Nanobody substitutions against a Sphingobacterium protein

The target is the predicted heme/steroid binding protein from Sphingobacterium psychroaquaticum.

Target sequence: MEHDCPTYTKSQLALRNGQDKPEIWVCYKGLIYDVSLSRLWRNGKHYEHWAGQDLTDELADAPHADHVFAKFTVIGKLA

Starting nanobody, numbered sequentially along the chain: EVQLQASGGGLVQAGGSLRLSCAASGSIDAINFLAWYRQSPGKERELVAKSFGRRTHYADSVKGRFTISNDAAKNTVDLQMNSLKPEDTAVYYCNAANPFIIDPDDPNAEVWGQGTQVTVSS

Folding the sequences together gives this model.
Amino acid sequence: MEHDCPTYTKSQLALRNGQDKPEIWVCYKGLIYDVSLSRLWRNGKHYEHWAGQDLTDELADAPHADHVFAKFTVIGKLA
Amino acid sequence: EVQLQASGGGLVQAGGSLRLSCAASGSIDAINFLAWYRQSPGKERELVAKSFGRRTHYADSVKGRFTISNDAAKNTVDLQMNSLKPEDTAVYYCNAANPFIIDPDDPNAEVWGQGTQVTVSS
Repeated sequence: MEHDCPTYTKSQLALRNGQDKPEIWVCYKGLIYDVSLSRLWRNGKHYEHWAGQDLTDELADAPHADHVFAKFTVIGKLA
Repeated sequence: EVQLQASGGGLVQAGGSLRLSCAASGSIDAINFLAWYRQSPGKERELVAKSFGRRTHYADSVKGRFTISNDAAKNTVDLQMNSLKPEDTAVYYCNAANPFIIDPDDPNAEVWGQGTQVTVSS
């Protein structure tokens, strides 16, 4: 795996919401994922409150959450 | 394929309460954005309440009066509406959206239920 991937702060993550910066990232269990391939995030008028955020606690009760993030590219780690 | 059916609307006097229910034919768990919208005649459909995971968001006009909840045992998303006002009169629609579906043509990416009428008399 990518043991040397970059580390980002919460503030740096928050800018990647598709509005402040064109990238759309979310964090889950310490890893930052690029979710831009999902059209709902990229055109996400309804999802802007969650883009650029750590979703670990939000998804704690969700089945299959680990699995759904496996299809997205890991950008780095959250500090 | 997820299909949604909203129910529980009706006529109620101002100050009253109603509970809307949205039944799903598939799972509506924390992976989906779950929402209620409403539309009055001649107006655009507007967000009322939405949830994703453990976080909820409400329109300012309903905050403190309405509560969105998910009942996994009944496979429903409900909207408890208290202290109803005539301004709340509208057709209410439930919505489920899965932000992790990449295929833009997947019919489960975003699903709308049929509306249910809520009428609040003064």

Every structure and binding outcome here comes from computation, not from experiment.

1. The first design makes D29→N in the binder's CDR1, where the aspartate only grazes target P63. Predicted affinity is essentially unchanged, so the starting nanobody remains the incumbent, the best design so far. The asparagine grazes P63 too, which suggests that the charge matters little to such a marginal contact.

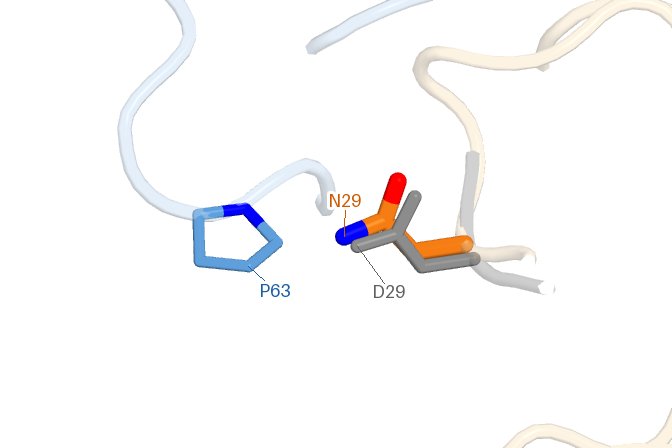
D29→N beside target P63, with the old side chain in gray, the new one in orange and the target in blue. These views use one predicted model apiece and draw its polar contacts as dashes; the discussion ignores those that don't recur across predictions.

2. P99→H + I102→V alters two CDR3 residues. The proline rests on target W41 and uses its backbone to hydrogen-bond with S38 and W41, while the isoleucine lies against target L37, K71 and F72. Predicted affinity falls, and the incumbent stays. The complex cannot be modelled reliably, so there are no new contacts to explain the loss or assign it to either substitution.

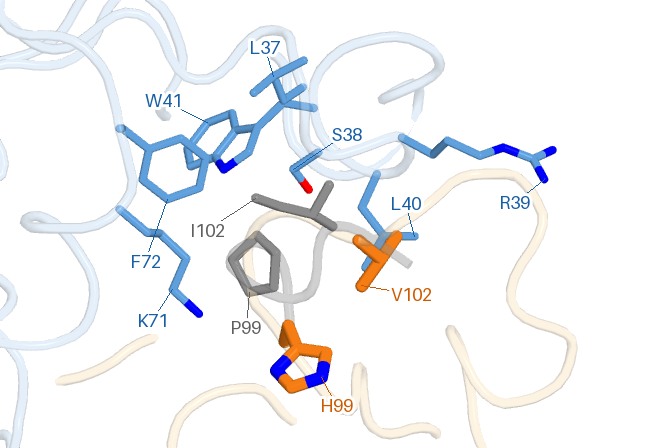
P99→H + I102→V laid onto the incumbent's pose, near target L37, S38, W41, K71 and F72.

3. F33→S + R55→S shortens two binder side chains. F33 in CDR1 touches target W41, Y47 and W50, while R55 in CDR2 lies on target W50, forms a salt bridge with E58 and hydrogen-bonds to the H49 backbone. Predicted affinity rises, and both serines are carried forward. S33 hydrogen-bonds to Y47, and S55 keeps the W50 contact while bonding to E58 through both backbone and side chain. Binder I31, R54 and P99 gain contacts with target V68, E58 and Y47, respectively. Smaller residues may let the loops settle closer, though neither substitution can be credited alone.

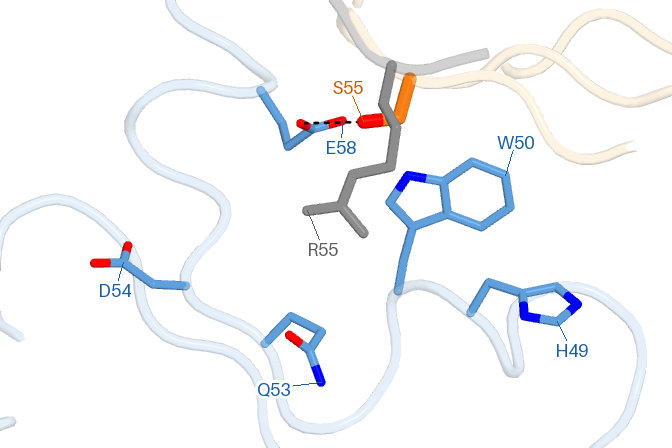
R55→S with target H49, W50 and E58.

4. H57→L replaces a CDR2 histidine that sits against target H49 and W50. With this change predicted affinity rises, and L57 joins the incumbent. The leucine touches the same residues, so the contacts alone do not explain the gain. A nonpolar side chain may cover these rings at a lower cost in shed water.

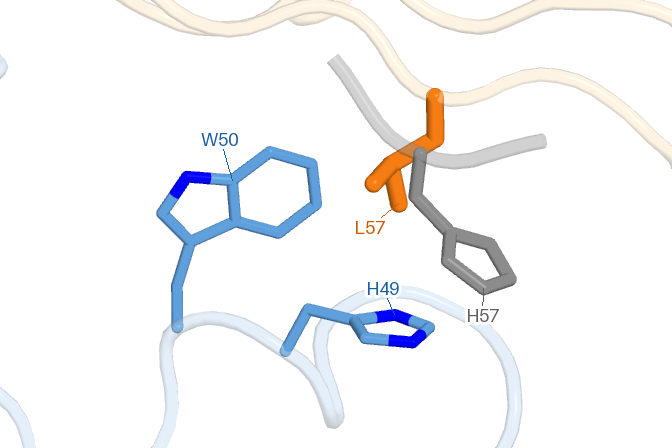
H57→L next to target H49 and W50.

5. L57→E puts a negative charge where the binder's leucine covers target H49 and W50. Predicted affinity falls, so the leucine is kept. The glutamate leaves both rings and only brushes target H46. In CDR3, F100 gains target V35, but it and I102 lose contacts with target K71. A carboxylate probably prefers water to this aromatic surface.

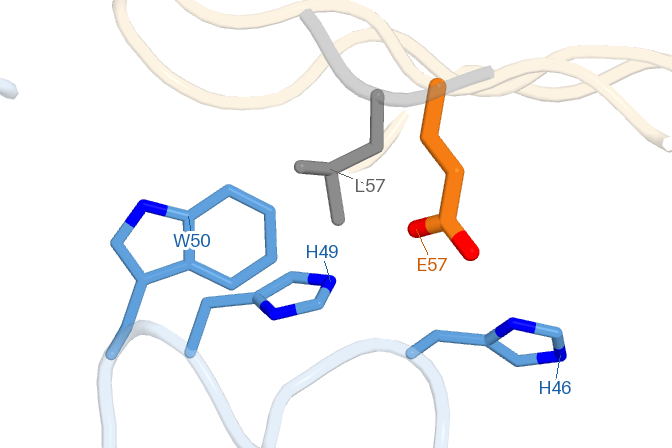
L57→E among target H46, H49 and W50.

6. L57→Y + I102→P changes the same leucine, still on target H49 and W50, along with the CDR3 isoleucine that meets target L37, K71 and F72. The result is a fall in predicted affinity, and neither substitution is retained. Y57 keeps only H49, P102 gives up L37, and binder F100 loses its backbone hydrogen bond to K71. New contacts, from binder Y37 to target H46 and binder P104 to target R39, apparently do not compensate. Either substitution could be responsible, since each sacrifices nonpolar contact.

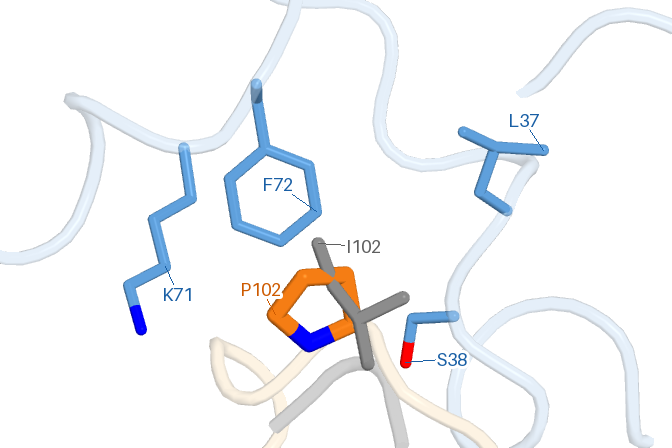
I102→P with target L37, S38, K71 and F72.

7. A30→G + S33→F removes a CDR1 methyl group that touches target A62 and swaps the serine bonded to target Y47 for the original phenylalanine. Predicted affinity falls, leaving the incumbent in place. G30 hardly reaches A62, and F33 contacts target Y47 and W50 without the hydrogen bond. Binder P99 loses Y47, while binder K50 gains target H46. This fits a preference for a small polar residue at 33, though glycine's flexibility and lost contact could also account for it.

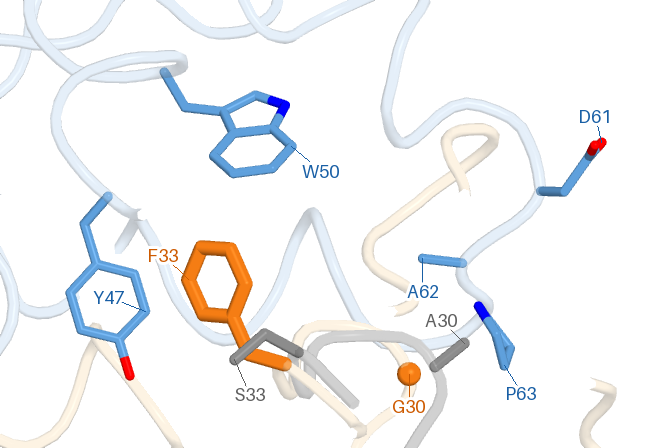
A30→G + S33→F near target Y47, W50 and A62.

8. R54→T + S55→H changes neighbors in CDR2. R54 forms a salt bridge with target D61 and hydrogen bonds with target E58 and the D57 backbone, while S55 bonds to E58 and touches target W50. Predicted affinity falls sharply, and the pair is dropped. Both new residues still bond to E58, and H55 stays on W50, but the links to D57 and D61 disappear, as does the serine's side-chain bond. Removing a positive charge from this acidic patch is a likely cause, although the design does not isolate it.

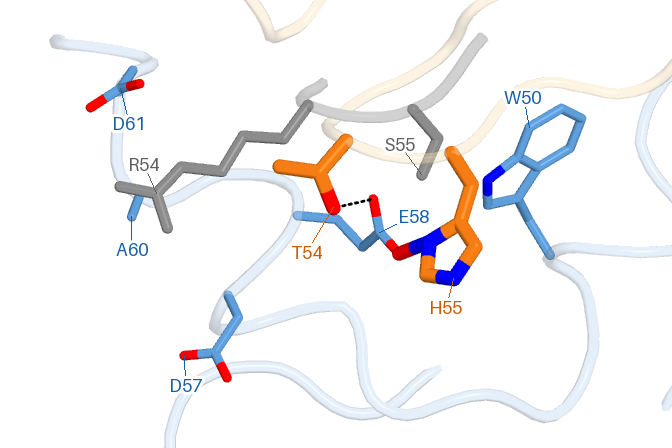
R54→T + S55→H facing target W50, D57, E58 and D61.

9. F100→L replaces the CDR3 ring that nestles among target W41, V68, F69 and F72, at a position whose backbone bonds to target K71. A large fall in predicted affinity follows, and the incumbent is unchanged. No dependable model of the complex emerges. Leucine is hydrophobic too, so the likely shortfall is in size or in the flat face that suits a largely aromatic pocket.

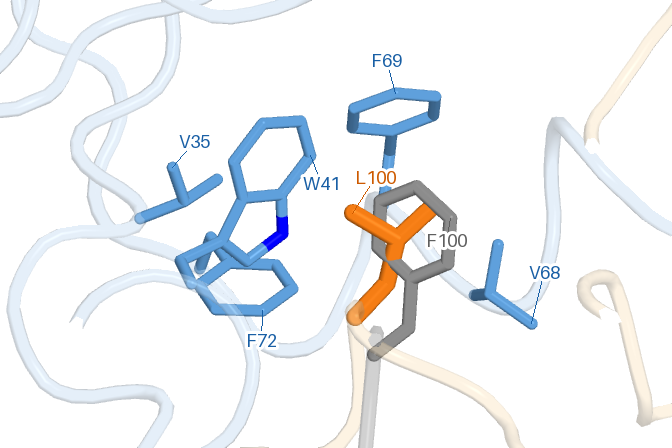
F100→L with target V35, W41, V68, F69 and F72.

10. S33→R brings a long, positive side chain to the CDR1 position that touches and hydrogen-bonds to target Y47. Predicted affinity falls steeply, and the serine stays. The binder's placement is too uncertain to read contacts from. Arginine plausibly lacks room here, in keeping with serine faring better than phenylalanine in the paired substitutions.

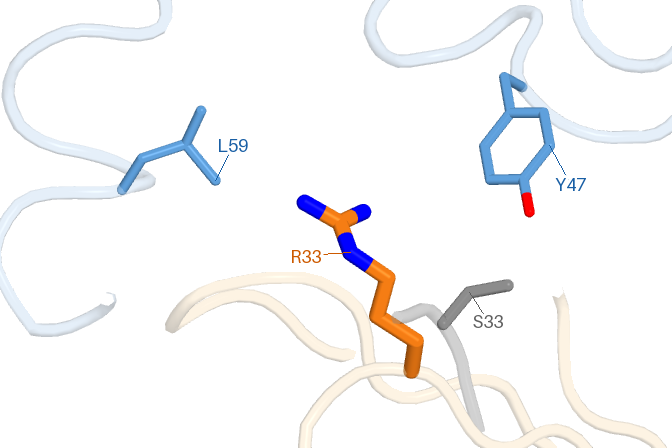
S33→R laid onto the incumbent's pose, beside target Y47 and L59.

11. D29→H + E110→Q removes two of the binder's negative charges. In the incumbent, D29 in CDR1 now touches and hydrogen-bonds to target H64, while E110 in CDR3 skims target R39, L40 and H46. Predicted affinity falls, so both acids remain. H29 makes only faint contact with H64, and Q110 only with L40. The lost hydrogen bond or a weaker attraction to R39 could explain the result.

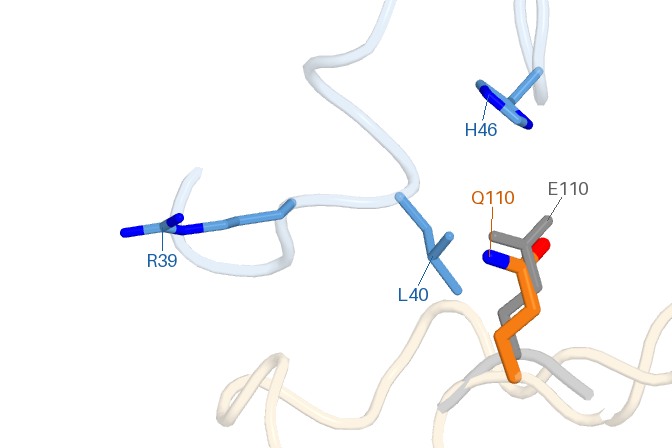
E110→Q near target R39, L40 and H46.

12. F100→W enlarges the CDR3 ring that sits among target W41, V68, F69 and F72. Here predicted affinity rises, making this design the incumbent. The tryptophan keeps those partners and the backbone bond to target K71, and also reaches target L59, which binder I31 no longer touches. Taken with the leucine result, this suggests a roomy pocket that a larger aromatic ring fills more completely.

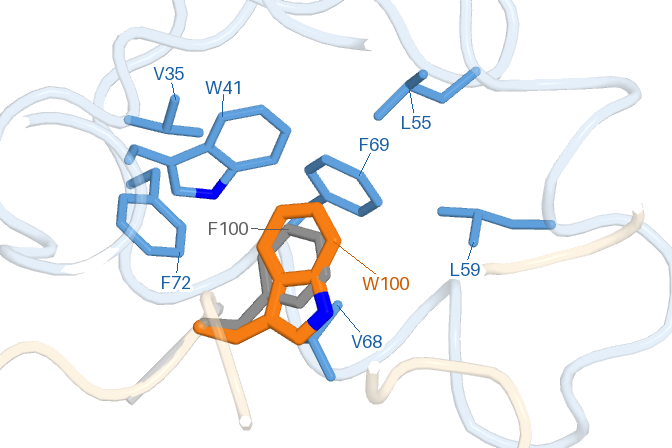
F100→W among target W41, L59, V68, F69 and F72.

13. I101→L moves the branch point of a CDR3 side chain that makes only glancing contact with target S38. Predicted affinity falls, and the isoleucine is retained. The leucine is similarly peripheral, and binder R54 even gains packing against target E58, so the contacts do not explain the loss. Isoleucine's branching close to the backbone may help shape the loop.

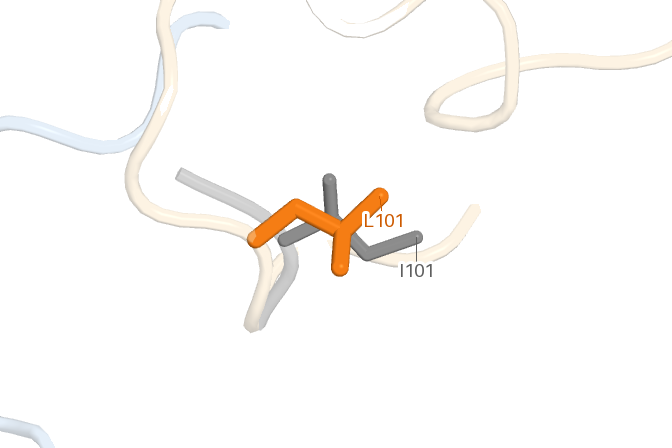
I101→L, with no target residue close enough to be drawn.

14. P104→E exchanges a CDR3 proline that lies just within reach of target R39. Predicted affinity holds about level, and the substitution is not adopted. The glutamate lies against R39 and forms a salt bridge with target R42, while binder L57 loses contact with target W50. That loss, or the cost of a more flexible loop, may cancel the benefit of the charge pair.

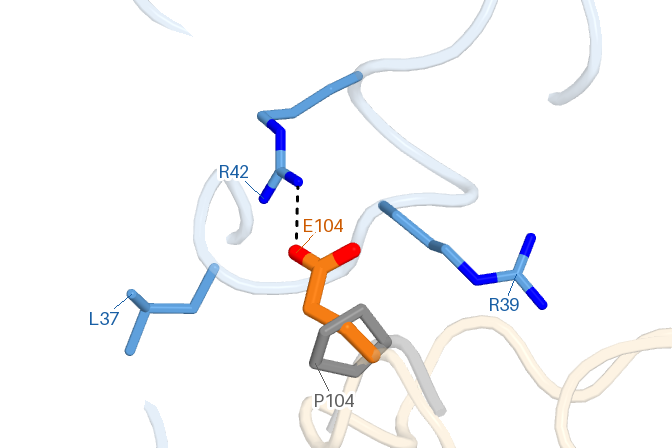
P104→E with target L37, R39 and R42.

15. I31→E places an acid at a CDR1 position where isoleucine rests on target H64 and A65. Predicted affinity rises, and E31 is carried forward. The glutamate contacts target A62 and H64 and hydrogen-bonds to the H64 backbone. It probably suits this spot because its methylene groups preserve some packing while its carboxylate satisfies a backbone donor, which isoleucine cannot do.

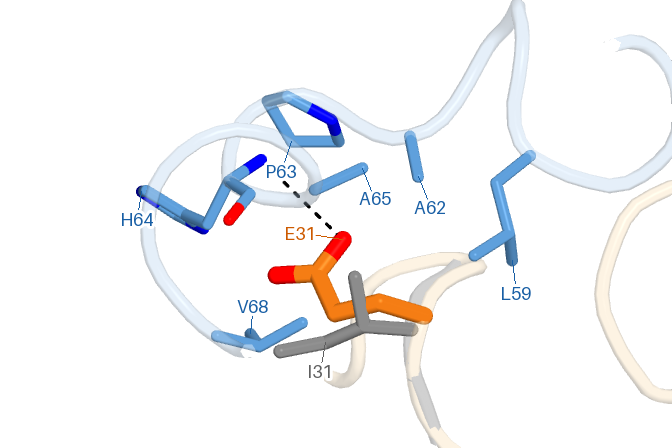
I31→E alongside target A62, P63, H64 and A65.

16. G53→L adds a side chain to a CDR2 glycine that scarcely meets target E58 and L59. The design's predicted affinity falls, so the glycine remains. The leucine presses against both residues, and contacts shift elsewhere. Binder E31 gains target A65 and V68, binder F52 trades target L59 for W41, and binder D29 loses target P63 and its bond to H64. The added bulk seems to move neighboring residues off their partners.

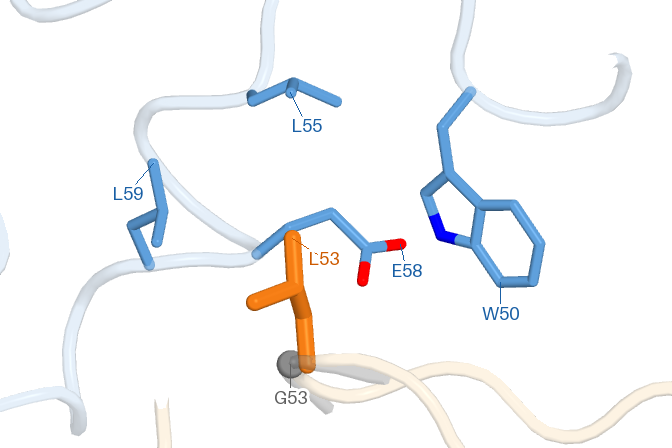
G53→L near target W50, L55, E58 and L59.

17. A97→G + P104→E pairs two CDR3 substitutions at lightly engaged positions, with the alanine brushing target L40 and Y47 and the proline brushing target R39. Predicted affinity rises, and both enter the incumbent. G97 has the same faint contacts as alanine, while E104 forms the salt bridge with target R42 and bonds to R39 through its own backbone. Since P104→E alone makes little difference, glycine may let the loop position the glutamate better. That reading is tentative, because the earlier design also lacks E31.

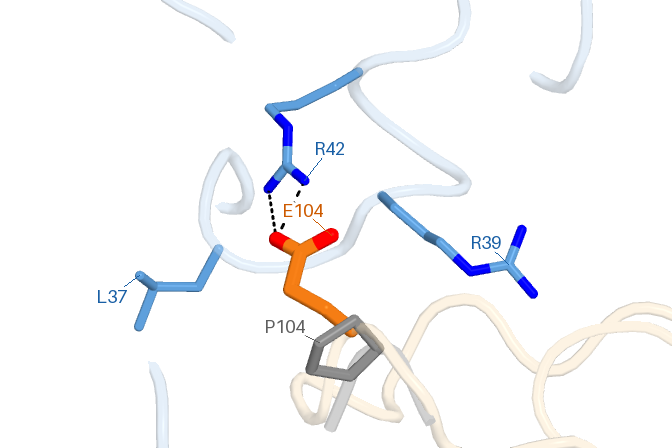
P104→E beside target L37, R39 and R42.

Design 17 is the best overall, with predicted affinity far above that of the starting nanobody. It carries I31→E + F33→S + R55→S + H57→L + A97→G + F100→W + P104→E.

Final sequence: EVQLQASGGGLVQAGGSLRLSCAASGSIDAENSLAWYRQSPGKERELVAKSFGRSTLYADSVKGRFTISNDAAKNTVDLQMNSLKPEDTAVYYCNAGNPWIIDEDDPNAEVWGQGTQVTVSS

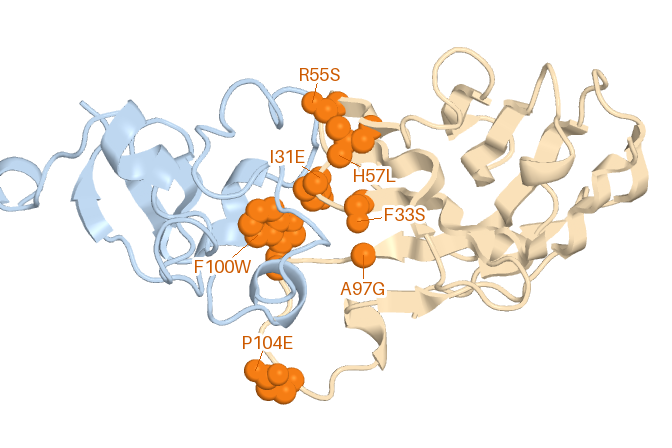
The whole final complex, with the target in pale blue, the binder in pale orange and side chains that differ from the start as orange spheres.

Against this target, the predictions favor a large aromatic residue at binder position 100, in the pocket formed by target W41, V68, F69 and F72. Tryptophan does better than phenylalanine, and leucine far worse. Nearby, the favored designs keep P99 on target W41, I102 on target L37, K71 and F72, and isoleucine at 101, though 99 and 102 are changed only in pairs. Glutamate at 104 reaches target R42, with a predicted gain seen only alongside G97.

In CDR2, the models favor R54 and S55 facing the target's acidic D57, E58 and D61, glycine at 53, and leucine at 57 over target H49 and W50. Binder K50 and F52 also contact target W50 but are untested. In CDR1, they favor hydrogen-bonding side chains, with D29 and E31 at target H64 and a small serine at 33 against target Y47.

The predictions argue against bulk at binder positions 33 and 53, a negative charge at 57, loss of the ring at 100, and replacing R54 and S55 together. An added contact does not reliably raise predicted affinity, particularly when established contacts are lost elsewhere.